# Side-chain replacements in a minibinder against a muconolactone isomerase domain-containing protein

The starting design is a 64-residue, three-helix minibinder that rests mainly its second and third helices against its target, a muconolactone isomerase domain-containing protein.

Target sequence: MKVMAVGSLVPLTPEQLAHYMPTEVPATLQLYLDGKMEQFWMRENGVGVIFLMSVDSVDEANRLLKALPLGVDNLLTFELYPIVPLAPLGTLIKH

Starting design: SRREVERELRELVREGFRALRAKGVSPERARALLAALLAWYPVTGSLEVIISIARSFIERVRRN

Binder helix 2 lays L33, A36, L37 and W40 across a hydrophobic surface that includes the target's helical M21, V25, L29 and Y32 and its strand residues F40, M42 and V49. Binder helix 3 follows the target from A18 to Q30.

All structures and binding changes here come from computational prediction, and none is measured. Each variant makes replacements in the best binder so far, called the template, and is compared with it.

## R29->W

What happens to predicted binding with R29->W? It gets much weaker. The helix 2 arginine lies against target Y32 and hydrogen-bonds to its backbone. With tryptophan, the binder cannot be placed reliably on the target, perhaps because the rigid ring is too bulky here.

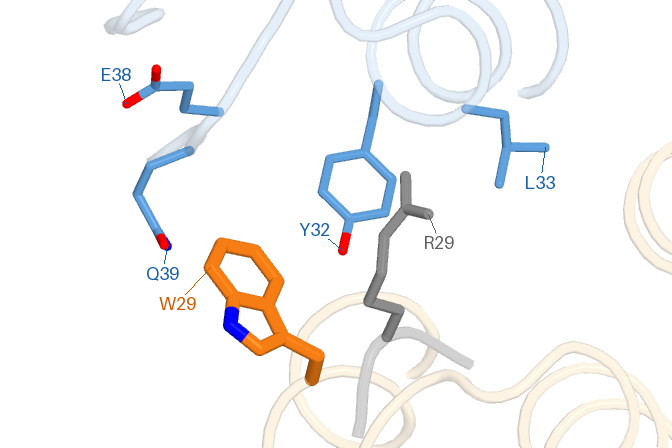
R29->W near target Y32 and L33, with the old side chain gray, the new one orange and target residues blue. These views use one predicted model apiece and draw its polar contacts as dashes; the description keeps to bonds found in a majority of the models.

## A36->Y and I53->V

Is modelled binding gained or reduced with A36->Y and I53->V? Gained, and this variant becomes the template. The helix 2 alanine reaches only target F40, whereas tyrosine spans target T28, L29, F40, M42, V49 and F51. On helix 3, valine keeps isoleucine's contacts with target M21, P22 and V25.

Binder R29 loses its backbone hydrogen bond, but binder L37, A39 and W40 add contacts. The tyrosine plausibly fills a space between the target's helix and strands, though this pairing isolates neither replacement.

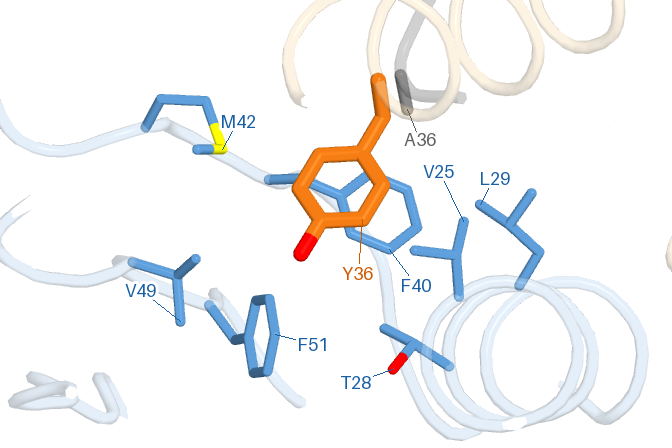
A36->Y among target T28, L29, F40, M42, V49 and F51.

## V43->P and S56->I

Are V43->P and S56->I together neutral for binding? No, they are predicted to be detrimental. Position 43 only grazes target L17 and M42 either way. Isoleucine at 56 meets target P22 and P26 but gives up serine's hydrogen bond to the P22 backbone. Proline may strain helix 2, or isoleucine may fit poorly on helix 3.

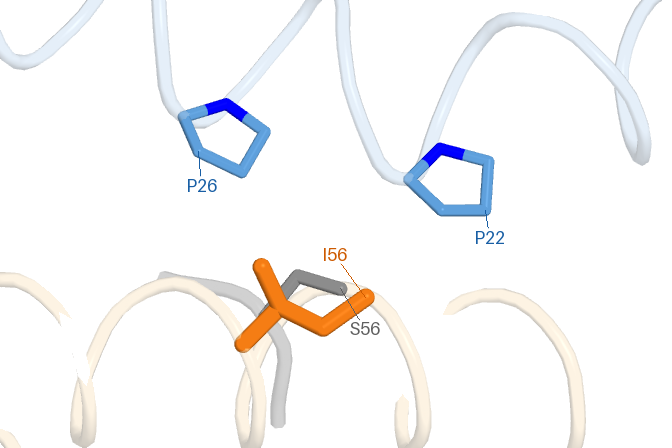
S56->I beside target P22 and P26.

## Y36->I and N64->S

Are Y36->I and N64->S likely to hurt the interaction? Yes, the predicted loss is large. Isoleucine retains only target L29 and F40 from the tyrosine's broad footprint, and serine at the binder's end drops a hydrogen bond to target Q30. The missing ring seems the likelier cause, although the two effects are not separated.

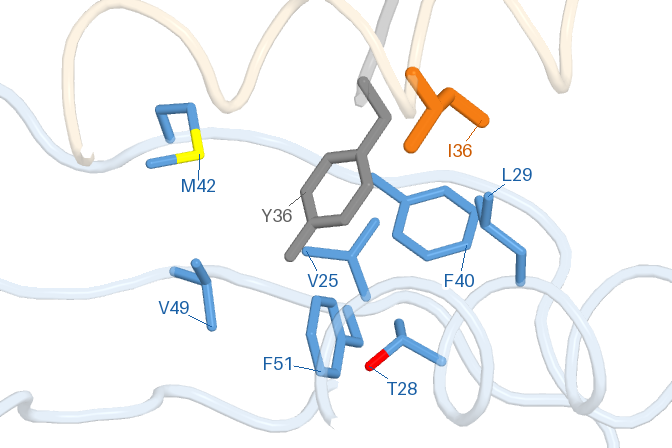
Y36->I among target T28, L29, F40, M42 and F51.

## L33->A

Does L33->A do anything to binding at all? Yes, it is predicted to strengthen it, and this variant becomes the template. Alanine on helix 2 still touches target L29 and Y32 but releases F40.

Meanwhile binder A32 meets target F40, binder V25 meets target L33, and binder R29 regains its hydrogen bond, although binder Y36 leaves target V49. The smaller side chain may let the helix settle closer.

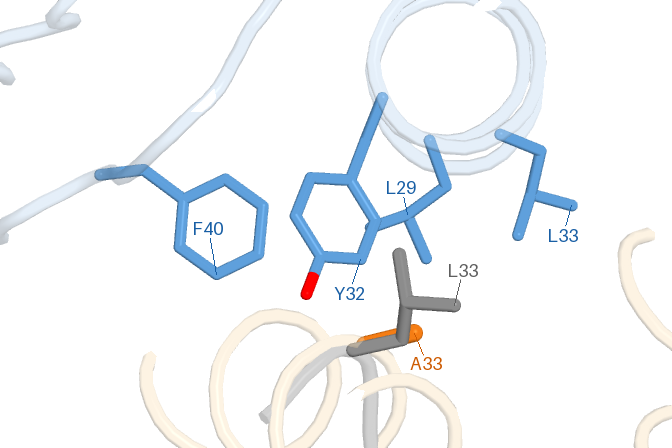
Binder L33->A beside target L29, Y32, L33 and F40.

## R29->Q and L37->K

What happens if we go with R29->Q and L37->K? Predicted binding falls sharply, and no dependable bound arrangement emerges. In the template, R29 bonds to target Y32, and L37 sits against target V25 and L29. Burying lysine's charge there would probably be costly, but the glutamine may also contribute.

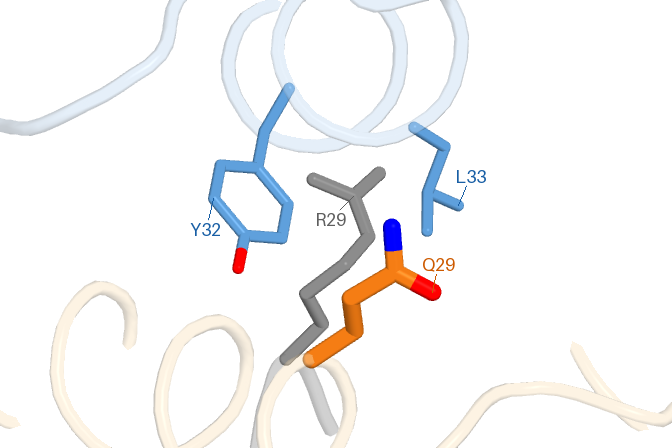
R29->Q near target Y32 and L33.

## R29->I

Is binding gained or reduced with R29->I? Neither; the prediction is about the same, so the template stays. Isoleucine still leans on target Y32 without the backbone hydrogen bond, which suggests that this bond is dispensable.

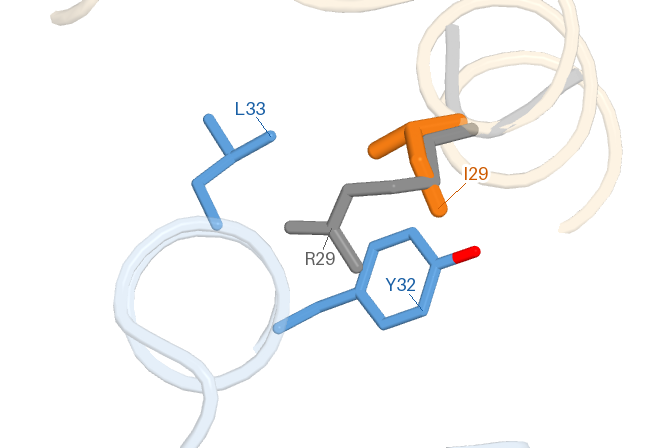
R29->I near target Y32 and L33.

## R60->Q

Is R60->Q a neutral change for computed binding? Yes, roughly. Like arginine, glutamine on helix 3 touches target P26 and hydrogen-bonds to Q30. It trades packing against target Q30 for a bond to the P26 backbone, apparently an even exchange.

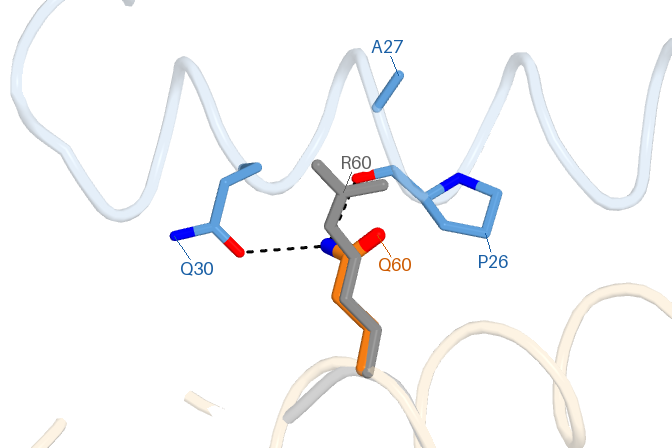
R60->Q beside target P26, A27 and Q30.

## L37->F and W40->V

Should we expect L37->F and W40->V to hurt the interaction? Yes, they are predicted to hurt it badly. Tryptophan covers target L9, M21, V25, M42 and V49, while valine reaches only V25. Phenylalanine also loses leucine's close fit against target V25 and L29. Either replacement could account for the decline.

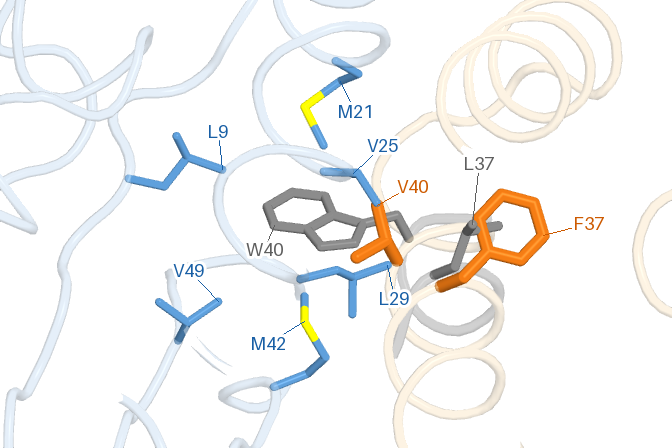
W40->V and L37->F among target L9, M21, V25, L29, M42 and V49.

## Y36->E

Does Y36->E affect modelled binding at all? Yes, it weakens it greatly. Glutamate keeps target F40 but loses V25, T28, L29, M42 and F51, and binder A33 and L37 also shed contacts. This lone replacement points to the tyrosine's importance: a carboxylate presumably neither fills this hydrophobic pocket nor tolerates burial in it.

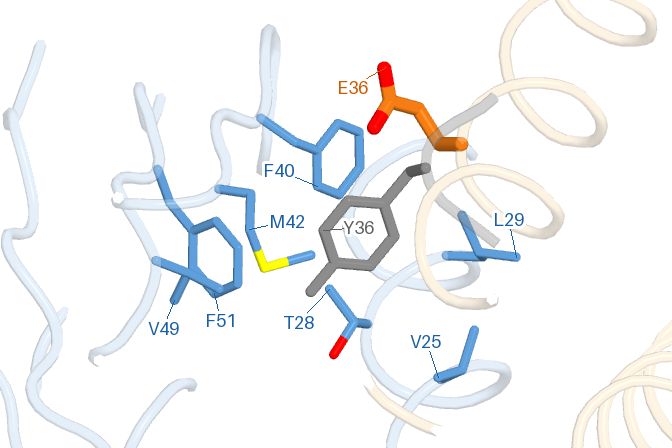
Y36->E among target V25, T28, L29, F40, M42 and F51.

## R29->P and F57->I

What becomes of predicted binding with R29->P and F57->I? It gets far weaker. Proline touches target Y32 without arginine's hydrogen bond. At 57 on helix 3, isoleucine keeps target P26 and L29 but exchanges L33 for V25, and binder S56 loses its bond to target P22. A disturbed helix 2, the missing aromatic ring, or both could be responsible.

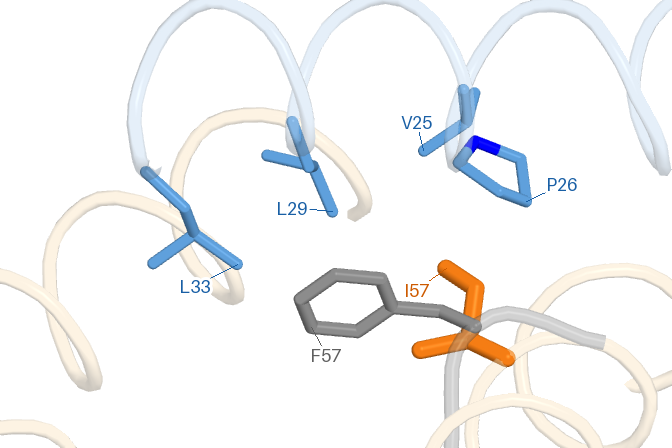
F57->I beside target V25, P26, L29 and L33.

## S52->A and V53->I

Is computed binding gained or reduced with S52->A and V53->I? Neither; it is essentially unchanged. Alanine rests on target P22, which serine only brushes, and isoleucine meets the same target M21, P22 and V25 as valine. This stretch of helix 3 seems to accept modest changes.

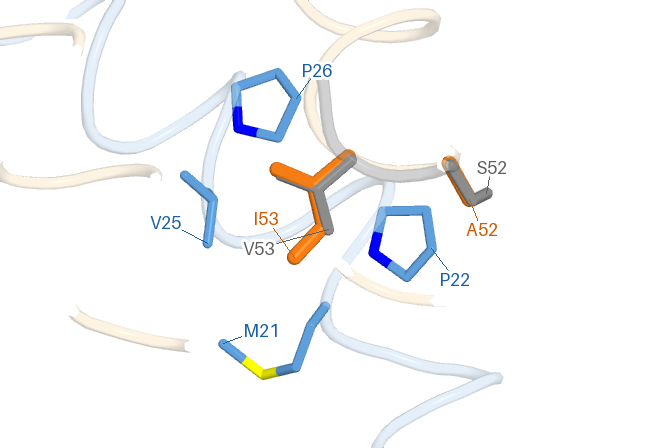
V53->I and S52->A beside target M21, P22, V25 and P26.

## N64->Q

Is N64->Q neutral as far as binding goes? Yes, it is predicted to be about neutral. Both amides hydrogen-bond to target Q30, and the end of the chain probably has room for the longer one.

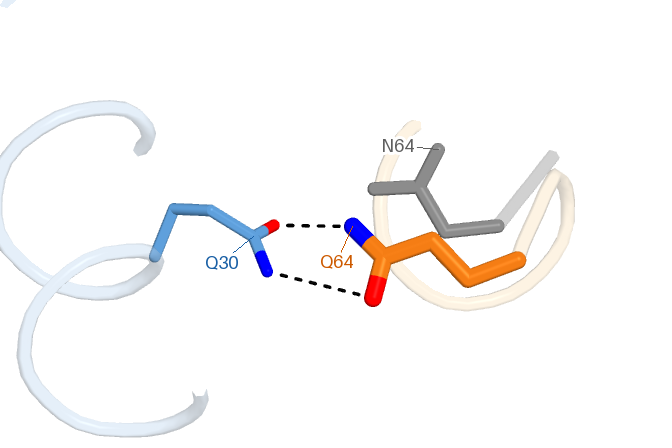
N64->Q beside target Q30.

## L37->F

Is L37->F alone likely to hurt the interaction? Yes, the modelled penalty is severe. Leucine nestles against target V25 and L29, whereas phenylalanine hardly reaches them, and binder Y36 loses target M42. The ring may be too large to seat properly, shifting helix 2. This replacement does harm even with binder W40 intact.

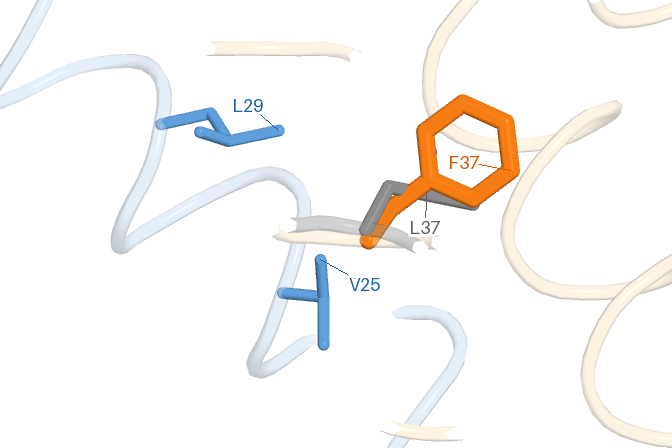
L37->F beside target V25 and L29.

## R29->S

Does R29->S do anything to predicted binding? Not really. Serine both touches and hydrogen-bonds to target Y32, so arginine's length and charge appear unnecessary here.

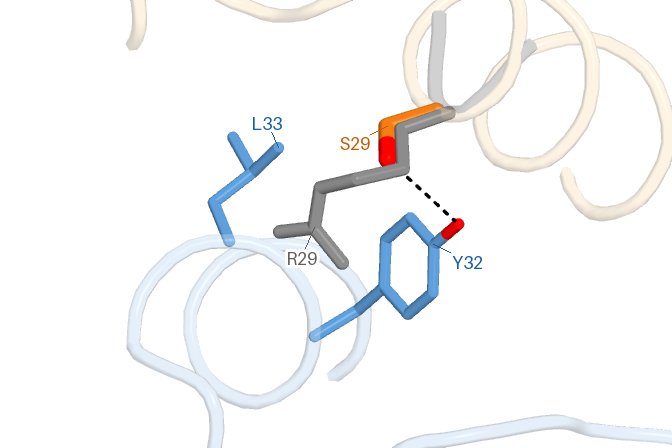
R29->S near target Y32 and L33.

## E11->R

What happens to modelled binding with E11->R? Very little. Neither residue at this helix 1 position makes lasting contact with the target, which probably explains why reversing the charge is tolerated.

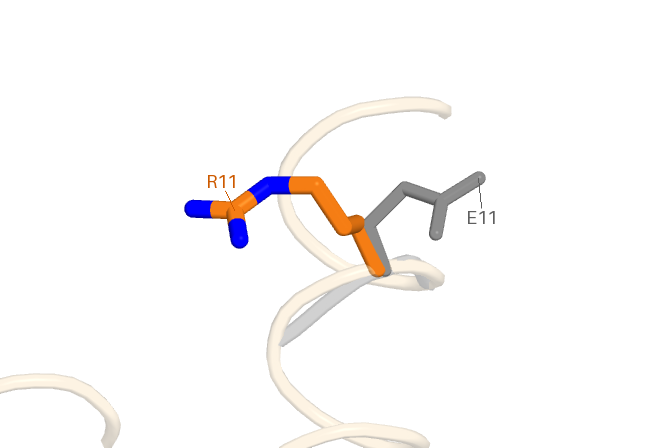
E11->R, with no target residue near enough to draw.

## V53->I and S56->A

Is binding gained or reduced with V53->I and S56->A? Neither; it is predicted to stay about level. Position 53 keeps target M21, P22 and V25, while alanine at 56 loses the bond to the target P22 backbone. Losing that bond is therefore unlikely to explain the earlier setback with V43->P and S56->I by itself.

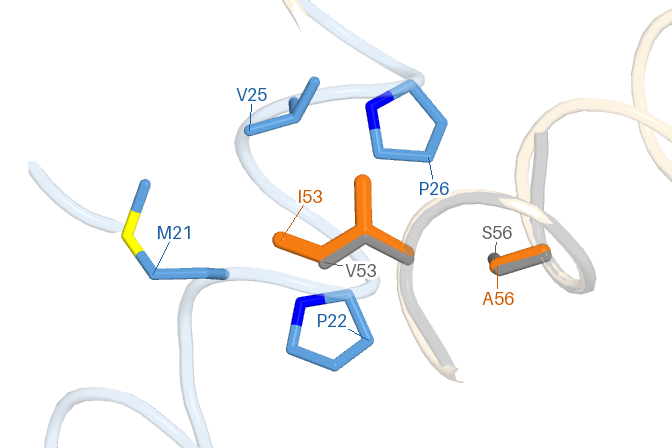
V53->I and S56->A beside target M21, P22, V25 and P26.

## A33->I and Y36->A

Is combining A33->I and Y36->A neutral? No, it is strongly detrimental to predicted binding. Isoleucine adds target L33 to its contacts with L29 and Y32, but alanine at 36 retains only target F40. An emptied pocket and renewed bulk at binder position 33 may both matter.

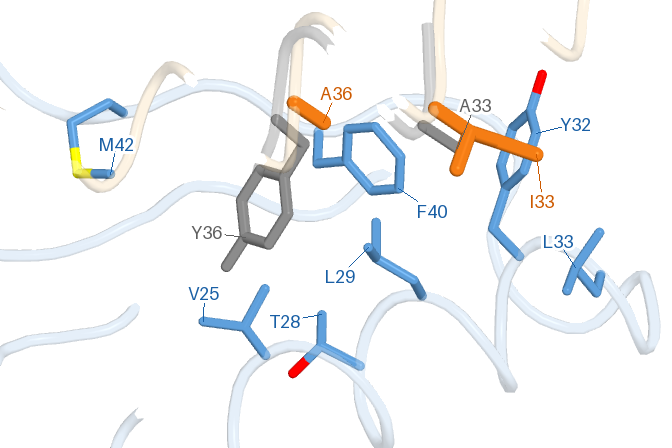
Y36->A and A33->I among target V25, T28, L29, Y32, L33, F40 and M42.

## L37->I

Is L37->I expected to hurt the interaction? No, it probably stays about the same. Isoleucine keeps target L29 while losing V25. An aliphatic side chain of leucine's size seems to fit where phenylalanine does not.

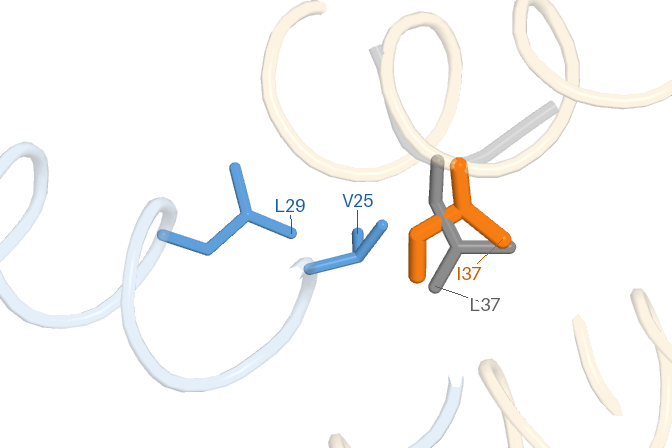
L37->I beside target V25 and L29.

## The best design and what the target favors

The best design carries L33->A, A36->Y and I53->V. It is predicted to bind far better than the start, with a confidently modelled interface.

Final design: SRREVERELRELVREGFRALRAKGVSPERARAALAYLLAWYPVTGSLEVIISVARSFIERVRRN

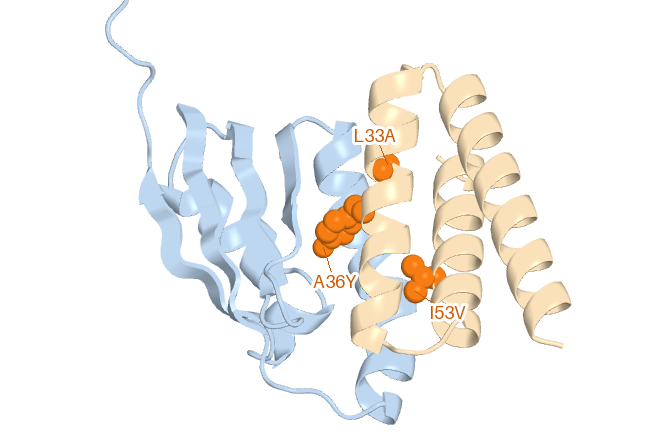
The final complex, with the target pale blue, the binder pale orange and side chains that differ from the start as orange spheres.

The predictions favor a closely fitted hydrophobic face on binder helix 2: tyrosine at 36 to bridge the target's helix and strands, a small alanine at 33, and leucine or isoleucine at 37. Binder W40 and F57 look worth keeping for their nonpolar contacts, although each is replaced only alongside another residue.

Elsewhere there is more freedom. Binder position 53 accepts valine or isoleucine, 29 accepts arginine, isoleucine or serine, 52 and 56 accept serine or alanine, and glutamine serves at 60 or 64. The predictions disfavor tryptophan at 29, glutamate at 36 and phenylalanine at 37. Paired replacements also advise caution with smaller side chains at 36 or 40, lysine at 37, isoleucine at 33, 56 or 57, and proline in helix 2.